The target is an IS110 family transposase from Gammaproteobacteria.

Target sequence: MTHKTDKSDAAMLSYYGEEQPQDIRLWQPEAPEVRELKSLMRRLSALEKDKQREHNRLESCEISDTSDRVRQSLHEMITVIEVEIEKLKQNIDEHINRHPPLKKNRQLLESIKGIGEVMSRELTYLFAAKRFKTAKQVAAYMGLIPKLKESGKIKGYTALSKTGPSHLRAKLYMAAVTAKQHNPDIRRQYERLLAAGKTKMSALGAAMRKLVQVCFGVVKNQSEFQVQTA

Starting binder sequence: DDDADDGFSPEERALQRELGREVKPDFEAAGINFSDDDMYDLMQFGMMEFPSVEDMLEFFHAFSAFGLDASTIKRKFKRLHKRYLS

The two are predicted to dock like this:
Amino acid sequence: MTHKTDKSDAAMLSYYGEEQPQDIRLWQPEAPEVRELKSLMRRLSALEKDKQREHNRLESCEISDTSDRVRQSLHEMITVIEVEIEKLKQNIDEHINRHPPLKKNRQLLESIKGIGEVMSRELTYLFAAKRFKTAKQVAAYMGLIPKLKESGKIKGYTALSKTGPSHLRAKLYMAAVTAKQHNPDIRRQYERLLAAGKTKMSALGAAMRKLVQVCFGVVKNQSEFQVQTA
Amino acid sequence: DDDADDGFSPEERALQRELGREVKPDFEAAGINFSDDDMYDLMQFGMMEFPSVEDMLEFFHAFSAFGLDASTIKRKFKRLHKRYLS
């Protein structure tokens, strides 16, 4: 926490036209609507983990001769969790829609081809909960920086967090494959990297990083991403 | 080039290809129309980032948020994993 002293010396907000350092983080109280969104998203994450745990138990039962009563209990619990997840998603969506800054950010995110309701919800929460200054910070947070990511089999590679970026990275990967198909800027970059001799996996990693950059850009600039002409 | 050094054995690449073909209908049922190559790339990236069987199950479970039938996909993965890698 040694950085707090240096950051606390900065003015709260730079005035338009004044010479305030842009990299100084200003402490501000978390808005009530952001605090509520964090609570709802944390609950959603918890329920998704509970559902995964019950599914893992059910799969184990299918390998062994487990009691029919136990299998039925697992199925019933999964059903209950699924109902609660859907209710919670609706509550999150209504919460975002009731608060113009959150609603606008989600709309901006969804304007990006490859970013649908799943990713826009996740990124609306992420950008509200974290104060990123640069797209590189977002990419680093999500574990997208190319280092030991060329293969998941590299010895000495630390396992990914099970509660944080790994789940978001899996969802981002899905969005990147979609964007490779439907987003001209992502597709052009992907094809250019392949023509330059990069592997498909390296080019796809770059697509994930580019998609994060575009997402951060529309939220930071509060304007829709302009598709680059050929 | 498809034979780039990705660190996978021929059996692992065969698994990735067959799994992609087998789960493509599940993706289509959820409204996701990926090509065969995209499905293969998805499975390969998943195994690269999630190298254990348990990690791959978590990878597929995250896809339930997109309306995918994660239970069916996990079942197909386990069956094919045993067939190609046991």

All structures and binding changes here are computed predictions, not laboratory measurements.

## Ser71 to Leu

Briefly, what does changing the binder's Ser71 to Leu do to binding?

It is predicted to improve it. Ser71, in helix 4, hydrogen-bonds to the target's His55 and rests against it. Leucine gives up the hydrogen bond but keeps the contact, and its larger nonpolar surface probably covers the histidine ring better. This variant becomes the best design so far.

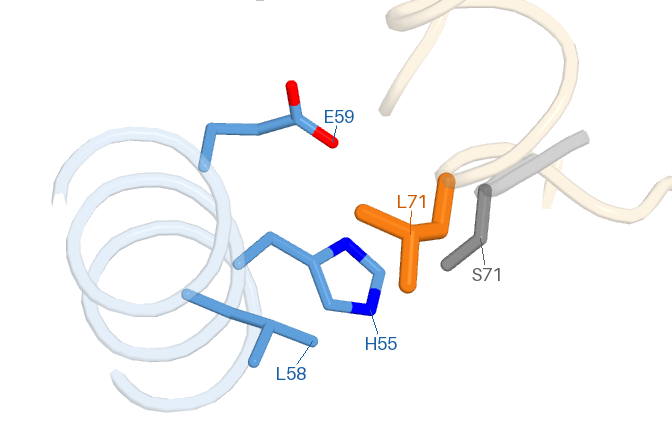
Ser71 to Leu, with the old side chain in gray, the new one in orange, and target residues His55, Leu58 and Glu59 in blue. Here and below, any dashes link polar atoms that lie close in one sampled model; the description keeps to bonds found in a majority of the models.

## Asn33 to Gln

Does changing Asn33 to Gln leave binding intact?

Yes, predicted binding is essentially untouched. This binder loop residue only grazes the target's Gln181, and the longer amide does the same. The binder's Lys78 gains packing against target Glu59 without evident benefit, so Asn33 stays.

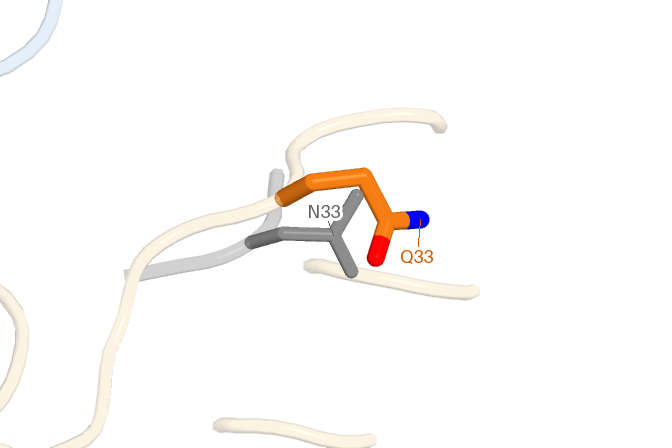
Asn33 to Gln, with no target residue near enough to be drawn.

## Glu49 to Val

Does binding rise after changing Glu49 to Val?

No, it is predicted to fall sharply. Glu49, in binder helix 2, only brushes the target's Tyr157, Leu160 and Lys162, yet with valine the binder cannot be placed reliably. Such light contacts do not explain so large a loss, though the missing negative charge may matter. Glu49 is kept.

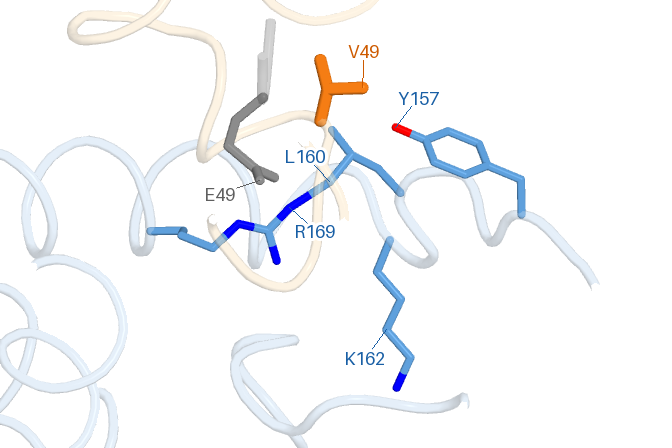
Glu49 to Val, beside target residues Tyr157, Leu160, Lys162 and Arg169.

## Phe66 to His

How does changing Phe66 to His affect the favorability of binding?

Computed favorability goes down a long way. Phe66, in binder helix 3, lies against the target's Val118, Lys171 and Met174, whose side chains all offer nonpolar surface. With histidine, no dependable binding arrangement emerges. Its smaller, more polar ring probably suits this patch poorly, and the edit is dropped.

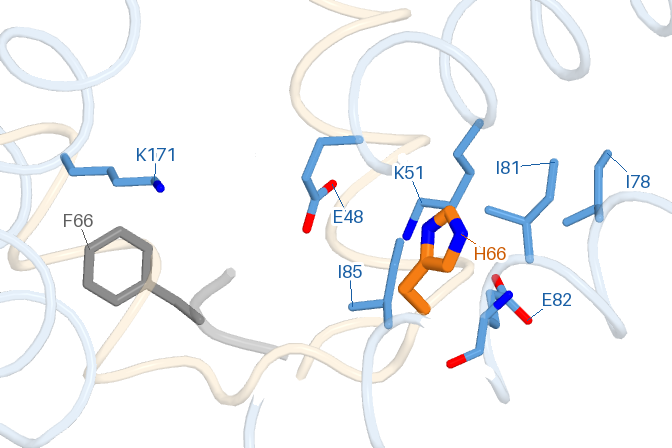
Phe66 to His, laid onto the earlier design's pose, with target residues including Glu48, Lys51, Ile85 and Lys171.

## Glu49 to Ala

What is the effect of Glu49 to Ala on predicted binding?

Negative, and strongly so. Glutamate's slight contacts with target Tyr157, Leu160 and Lys162 give way to an uncertain complex. Alanine is small and favors helices, so valine's branched shape is unlikely to be the whole reason for the earlier loss. Both edits remove glutamate's reach and charge, a more plausible shared cause. Glu49 remains.

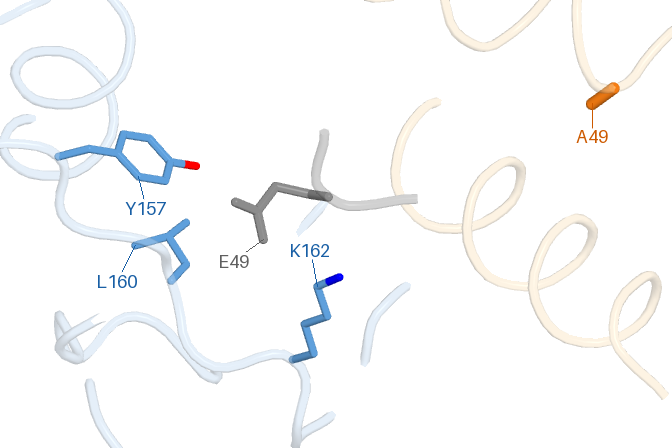
Glu49 to Ala, laid onto the earlier design's pose, near target Tyr157, Leu160 and Lys162.

## Leu68 to His

Which binds more tightly, the Leu68 to His variant or the best design so far?

The best design so far does, by a wide predicted margin. Leu68 sits in a binder loop and hardly reaches the target's Met174, but with histidine the binder's position becomes uncertain. That faint contact does not account for the result. Leucine may instead support the binder's own fold near Phe66, and it is retained.

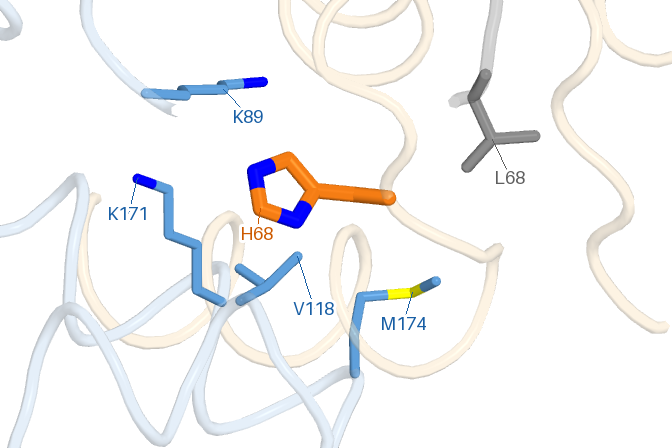
Leu68 to His, overlaid on the earlier design's pose, with target Lys89, Val118, Lys171 and Met174.

## Asp41 to Gln

In short, what does Asp41 to Gln do to binding?

It is expected to improve it. Asp41, in binder helix 2, makes a backbone hydrogen bond to the target's Tyr173, forms a salt bridge with Lys200 and touches Met201. Glutamine instead hydrogen-bonds to target Tyr190 and lies against Leu204.

The binder's Asp37 takes over the salt bridge to Lys200, and its Glu49 settles against target Tyr157. The longer, neutral side chain seems to reach new partners while a neighbor satisfies the lysine's charge. Gln41 is carried forward with Leu71.

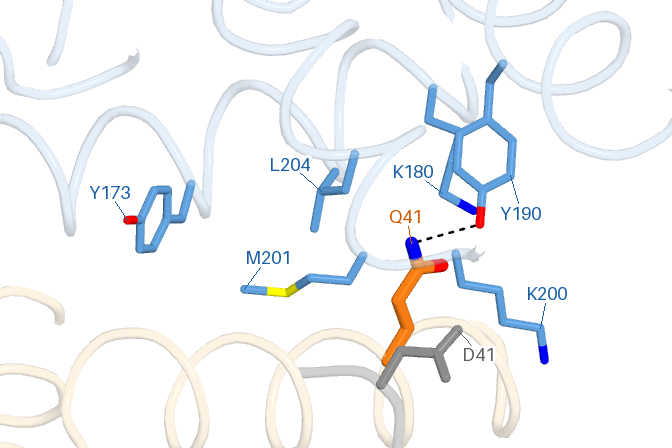
Asp41 to Gln, among target residues including Tyr173, Tyr190, Lys200, Met201 and Leu204.

## Ala65 to Gln

Is binding preserved after changing Ala65 to Gln?

Yes, modelled binding is about the same. Ala65, in binder helix 3, touches the target's Val118, and glutamine extends that contact to Glu48 and Lys89. Meanwhile the binder's Glu49 loses its packing against target Tyr157. The gains and the loss may cancel, and Ala65 stays.

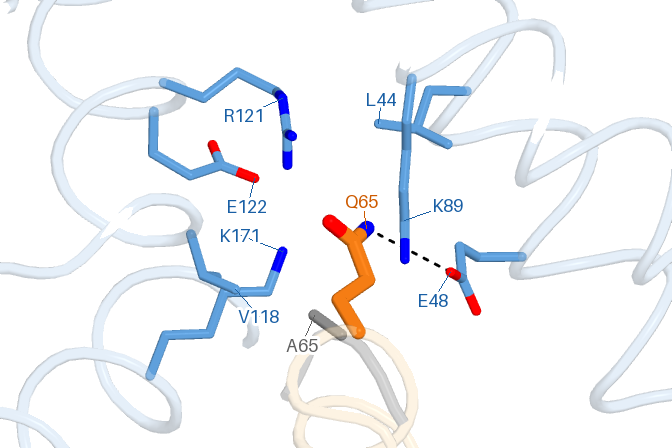
Ala65 to Gln, with target residues including Glu48, Lys89 and Val118.

## Phe66 to Leu

Does changing Phe66 to Leu strengthen binding?

No, predicted binding falls steeply. The phenyl ring covers target Val118, Lys171 and Met174, whereas the leucine variant has no well-defined placement. Since histidine also fares badly, neither a ring nor nonpolar character alone appears sufficient. The site probably needs the large, flat, nonpolar face of Phe66, which is kept.

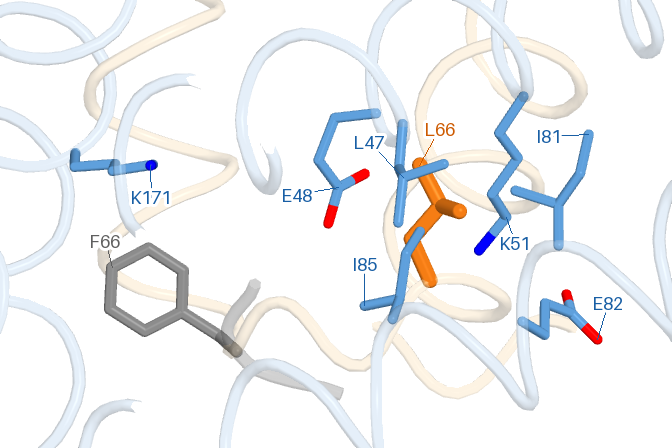
Phe66 to Leu, laid onto the earlier design's pose, with target residues including Leu47, Glu48, Ile85 and Lys171.

## Arg75 to Tyr

Does Arg75 to Tyr make binding more or less favorable?

Computed favorability is essentially unaffected. Arg75, in binder helix 4, forms salt bridges with the target's Glu59 and Glu62, while tyrosine only skims Glu59. These bridges may be worth little overall, as is common when water competes for the charges. The edit is not adopted.

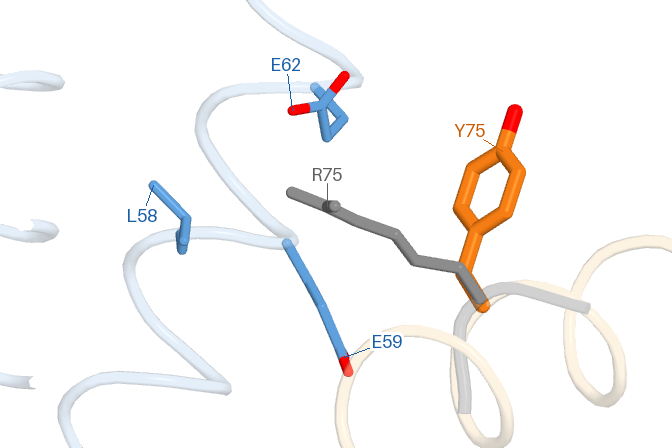
Arg75 to Tyr, beside target Leu58, Glu59 and Glu62.

## Phe66 to His alongside Gln41

What effect does Phe66 to His have now that the binder carries Gln41?

Negative, with another large predicted loss. Phe66 still rests on target Val118, Lys171 and Met174, and histidine again leaves the shape of the complex in doubt. The improvement in helix 2 apparently cannot make up for a polar ring on this patch. Phe66 remains.

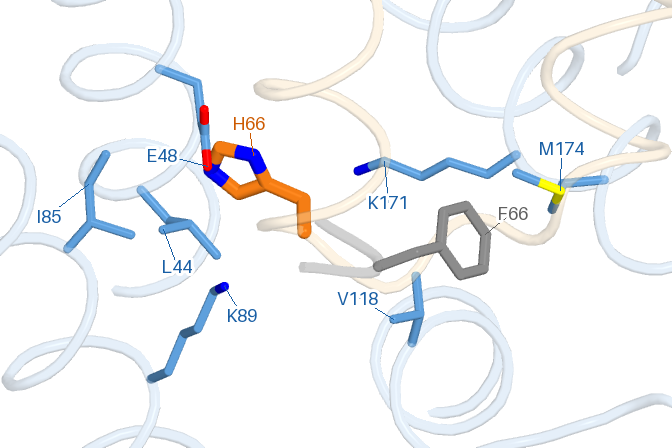
Phe66 to His, overlaid on the earlier design's pose, with target residues including Val118, Lys171 and Met174.

## Leu42 to Glu

Between the Leu42 to Glu variant and the best design so far, which holds the target more tightly?

The best design so far is predicted to bind far more tightly. Leu42, in binder helix 2, presses against the target's Met174, and the glutamate variant finds no convincing fit. Burying a carboxylate against methionine would strip away its water without offering an opposite charge, a likely reason for the loss. Leu42 is kept.

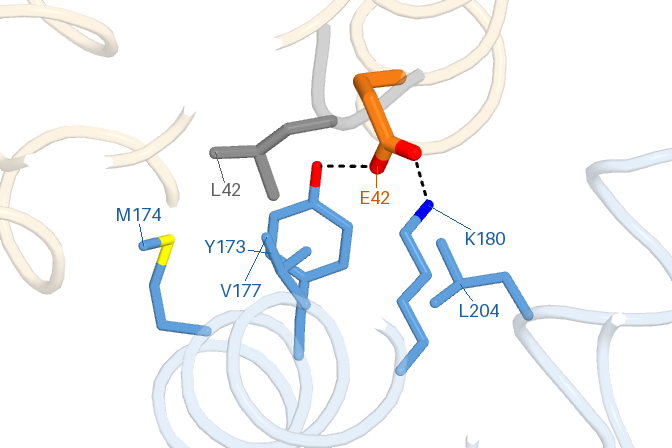
Leu42 to Glu, with target Tyr173, Met174, Val177, Lys180 and Leu204.

## Glu49 to Tyr

Briefly, how does binding respond to Glu49 to Tyr?

It is predicted to be badly impaired. In the best design so far, Glu49 lies against the target's Tyr157 and hydrogen-bonds to it. Tyrosine has both length and a hydrogen-bonding group, yet the variant cannot be positioned with confidence. Valine, alanine and tyrosine all lack a carboxylate, which suggests that this group is what matters. Glu49 stays.

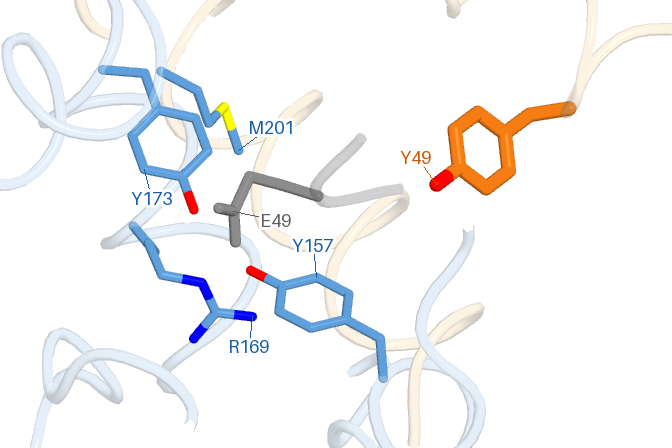
Glu49 to Tyr, laid onto the earlier design's pose, near target Tyr157, Arg169, Tyr173 and Met201.

## Gln41 to Leu

Does Gln41 to Leu leave binding intact?

No, it impairs predicted binding. Leucine keeps the contact with the target's Leu204 and adds one with Lys200, but cannot make glutamine's hydrogen bond to Tyr190. The binder also loses its Asp37 salt bridge to Lys200, and its Glu49 and His61 no longer lie against target Tyr157 and Lys51, respectively. Glutamine's polar tip may help seat the wider interface, and Gln41 is retained.

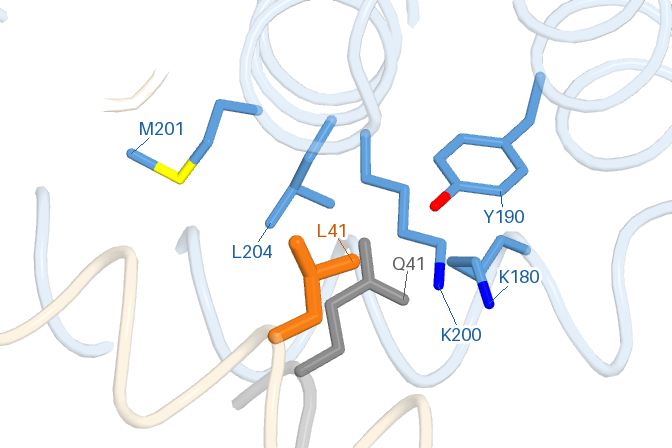
Gln41 to Leu, among target Lys180, Tyr190, Lys200, Met201 and Leu204.

## Phe63 to Leu

Does binding rise after changing Phe63 to Leu?

Yes, it is predicted to rise. Phe63, in binder helix 3, touches the target's Met174, while leucine meets both Met174 and Ala170. Elsewhere the binder's Ile32 reaches Met174, its Glu58 hydrogen-bonds to target His167, and its Leu71 meets target Leu58.

In exchange, the binder's His61 and Ala65 lose contact with target Lys51 and Val118, respectively, and its Ser64 loses a hydrogen bond to target Glu48. The smaller side chain may let the binder settle more snugly around Met174. Leu63 joins Gln41 and Leu71 in the best design so far.

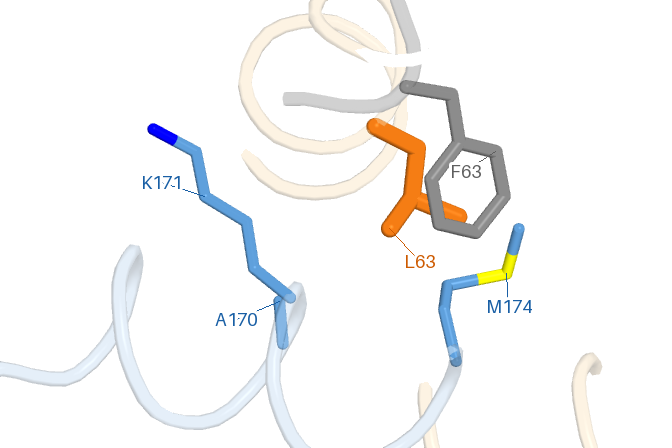
Phe63 to Leu, beside target Ala170, Lys171 and Met174.

## Asp55 to Glu

How is the favorability of binding affected by Asp55 to Glu?

It is predicted to stay about level. Asp55, in binder helix 3, forms a salt bridge with the target's Lys162, whereas the longer glutamate finds no lasting partner. The binder's Glu58 also loses its hydrogen bond to target His167. These losses may be offset as binder His61 regains target Lys51 and binder Arg75 pairs with target Glu59. Asp55 is kept.

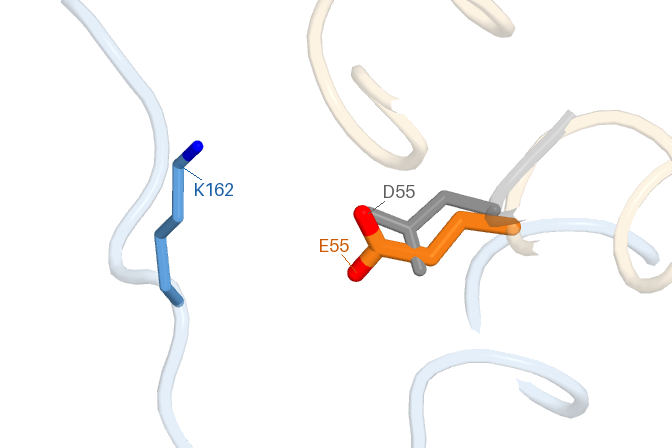
Asp55 to Glu, near target Lys162.

## What the predictions favor

The best design overall combines Asp41 to Gln, Phe63 to Leu and Ser71 to Leu. It is predicted to bind far better than the starting binder, with a confidently modelled interface.

Final binder sequence: DDDADDGFSPEERALQRELGREVKPDFEAAGINFSDDDMYQLMQFGMMEFPSVEDMLEFFHALSAFGLDALTIKRKFKRLHKRYLS

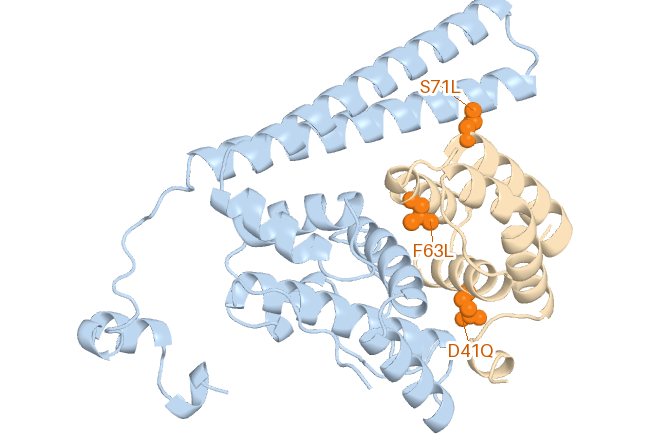
The final complex, with the target in pale blue, the binder in pale orange and side chains that differ from the start as orange spheres.

The predictions favor a nonpolar cluster around the target's Met174, supplied by the binder's Phe27, Ile32, Phe34, Leu42, Leu63 and Phe66. Binder Phe45 and Met48 extend this surface over target Met201, though neither is varied here. Shape appears to matter, since position 66 prefers phenylalanine to leucine and position 63 prefers the reverse. In helix 4, position 71 does better with leucine than serine against target His55.

Among the binder's polar positions, 49 favors glutamate, which in the final complex rests on target Leu160 and forms a salt bridge with Arg169, a possible reason for its sensitivity. Position 41 favors glutamine over aspartate or leucine. Its final contacts are a backbone hydrogen bond to target Tyr173 and packing against Lys200, so the earlier bond to Tyr190 may not be the whole explanation.

The edits tried at binder positions 33, 55, 65 and 75 make little predicted difference, even where salt bridges break. The changes to avoid, on these predictions, are putting a negative charge at 42, removing the carboxylate at 49, making 66 smaller or more polar, and replacing the loop's Leu68 with histidine.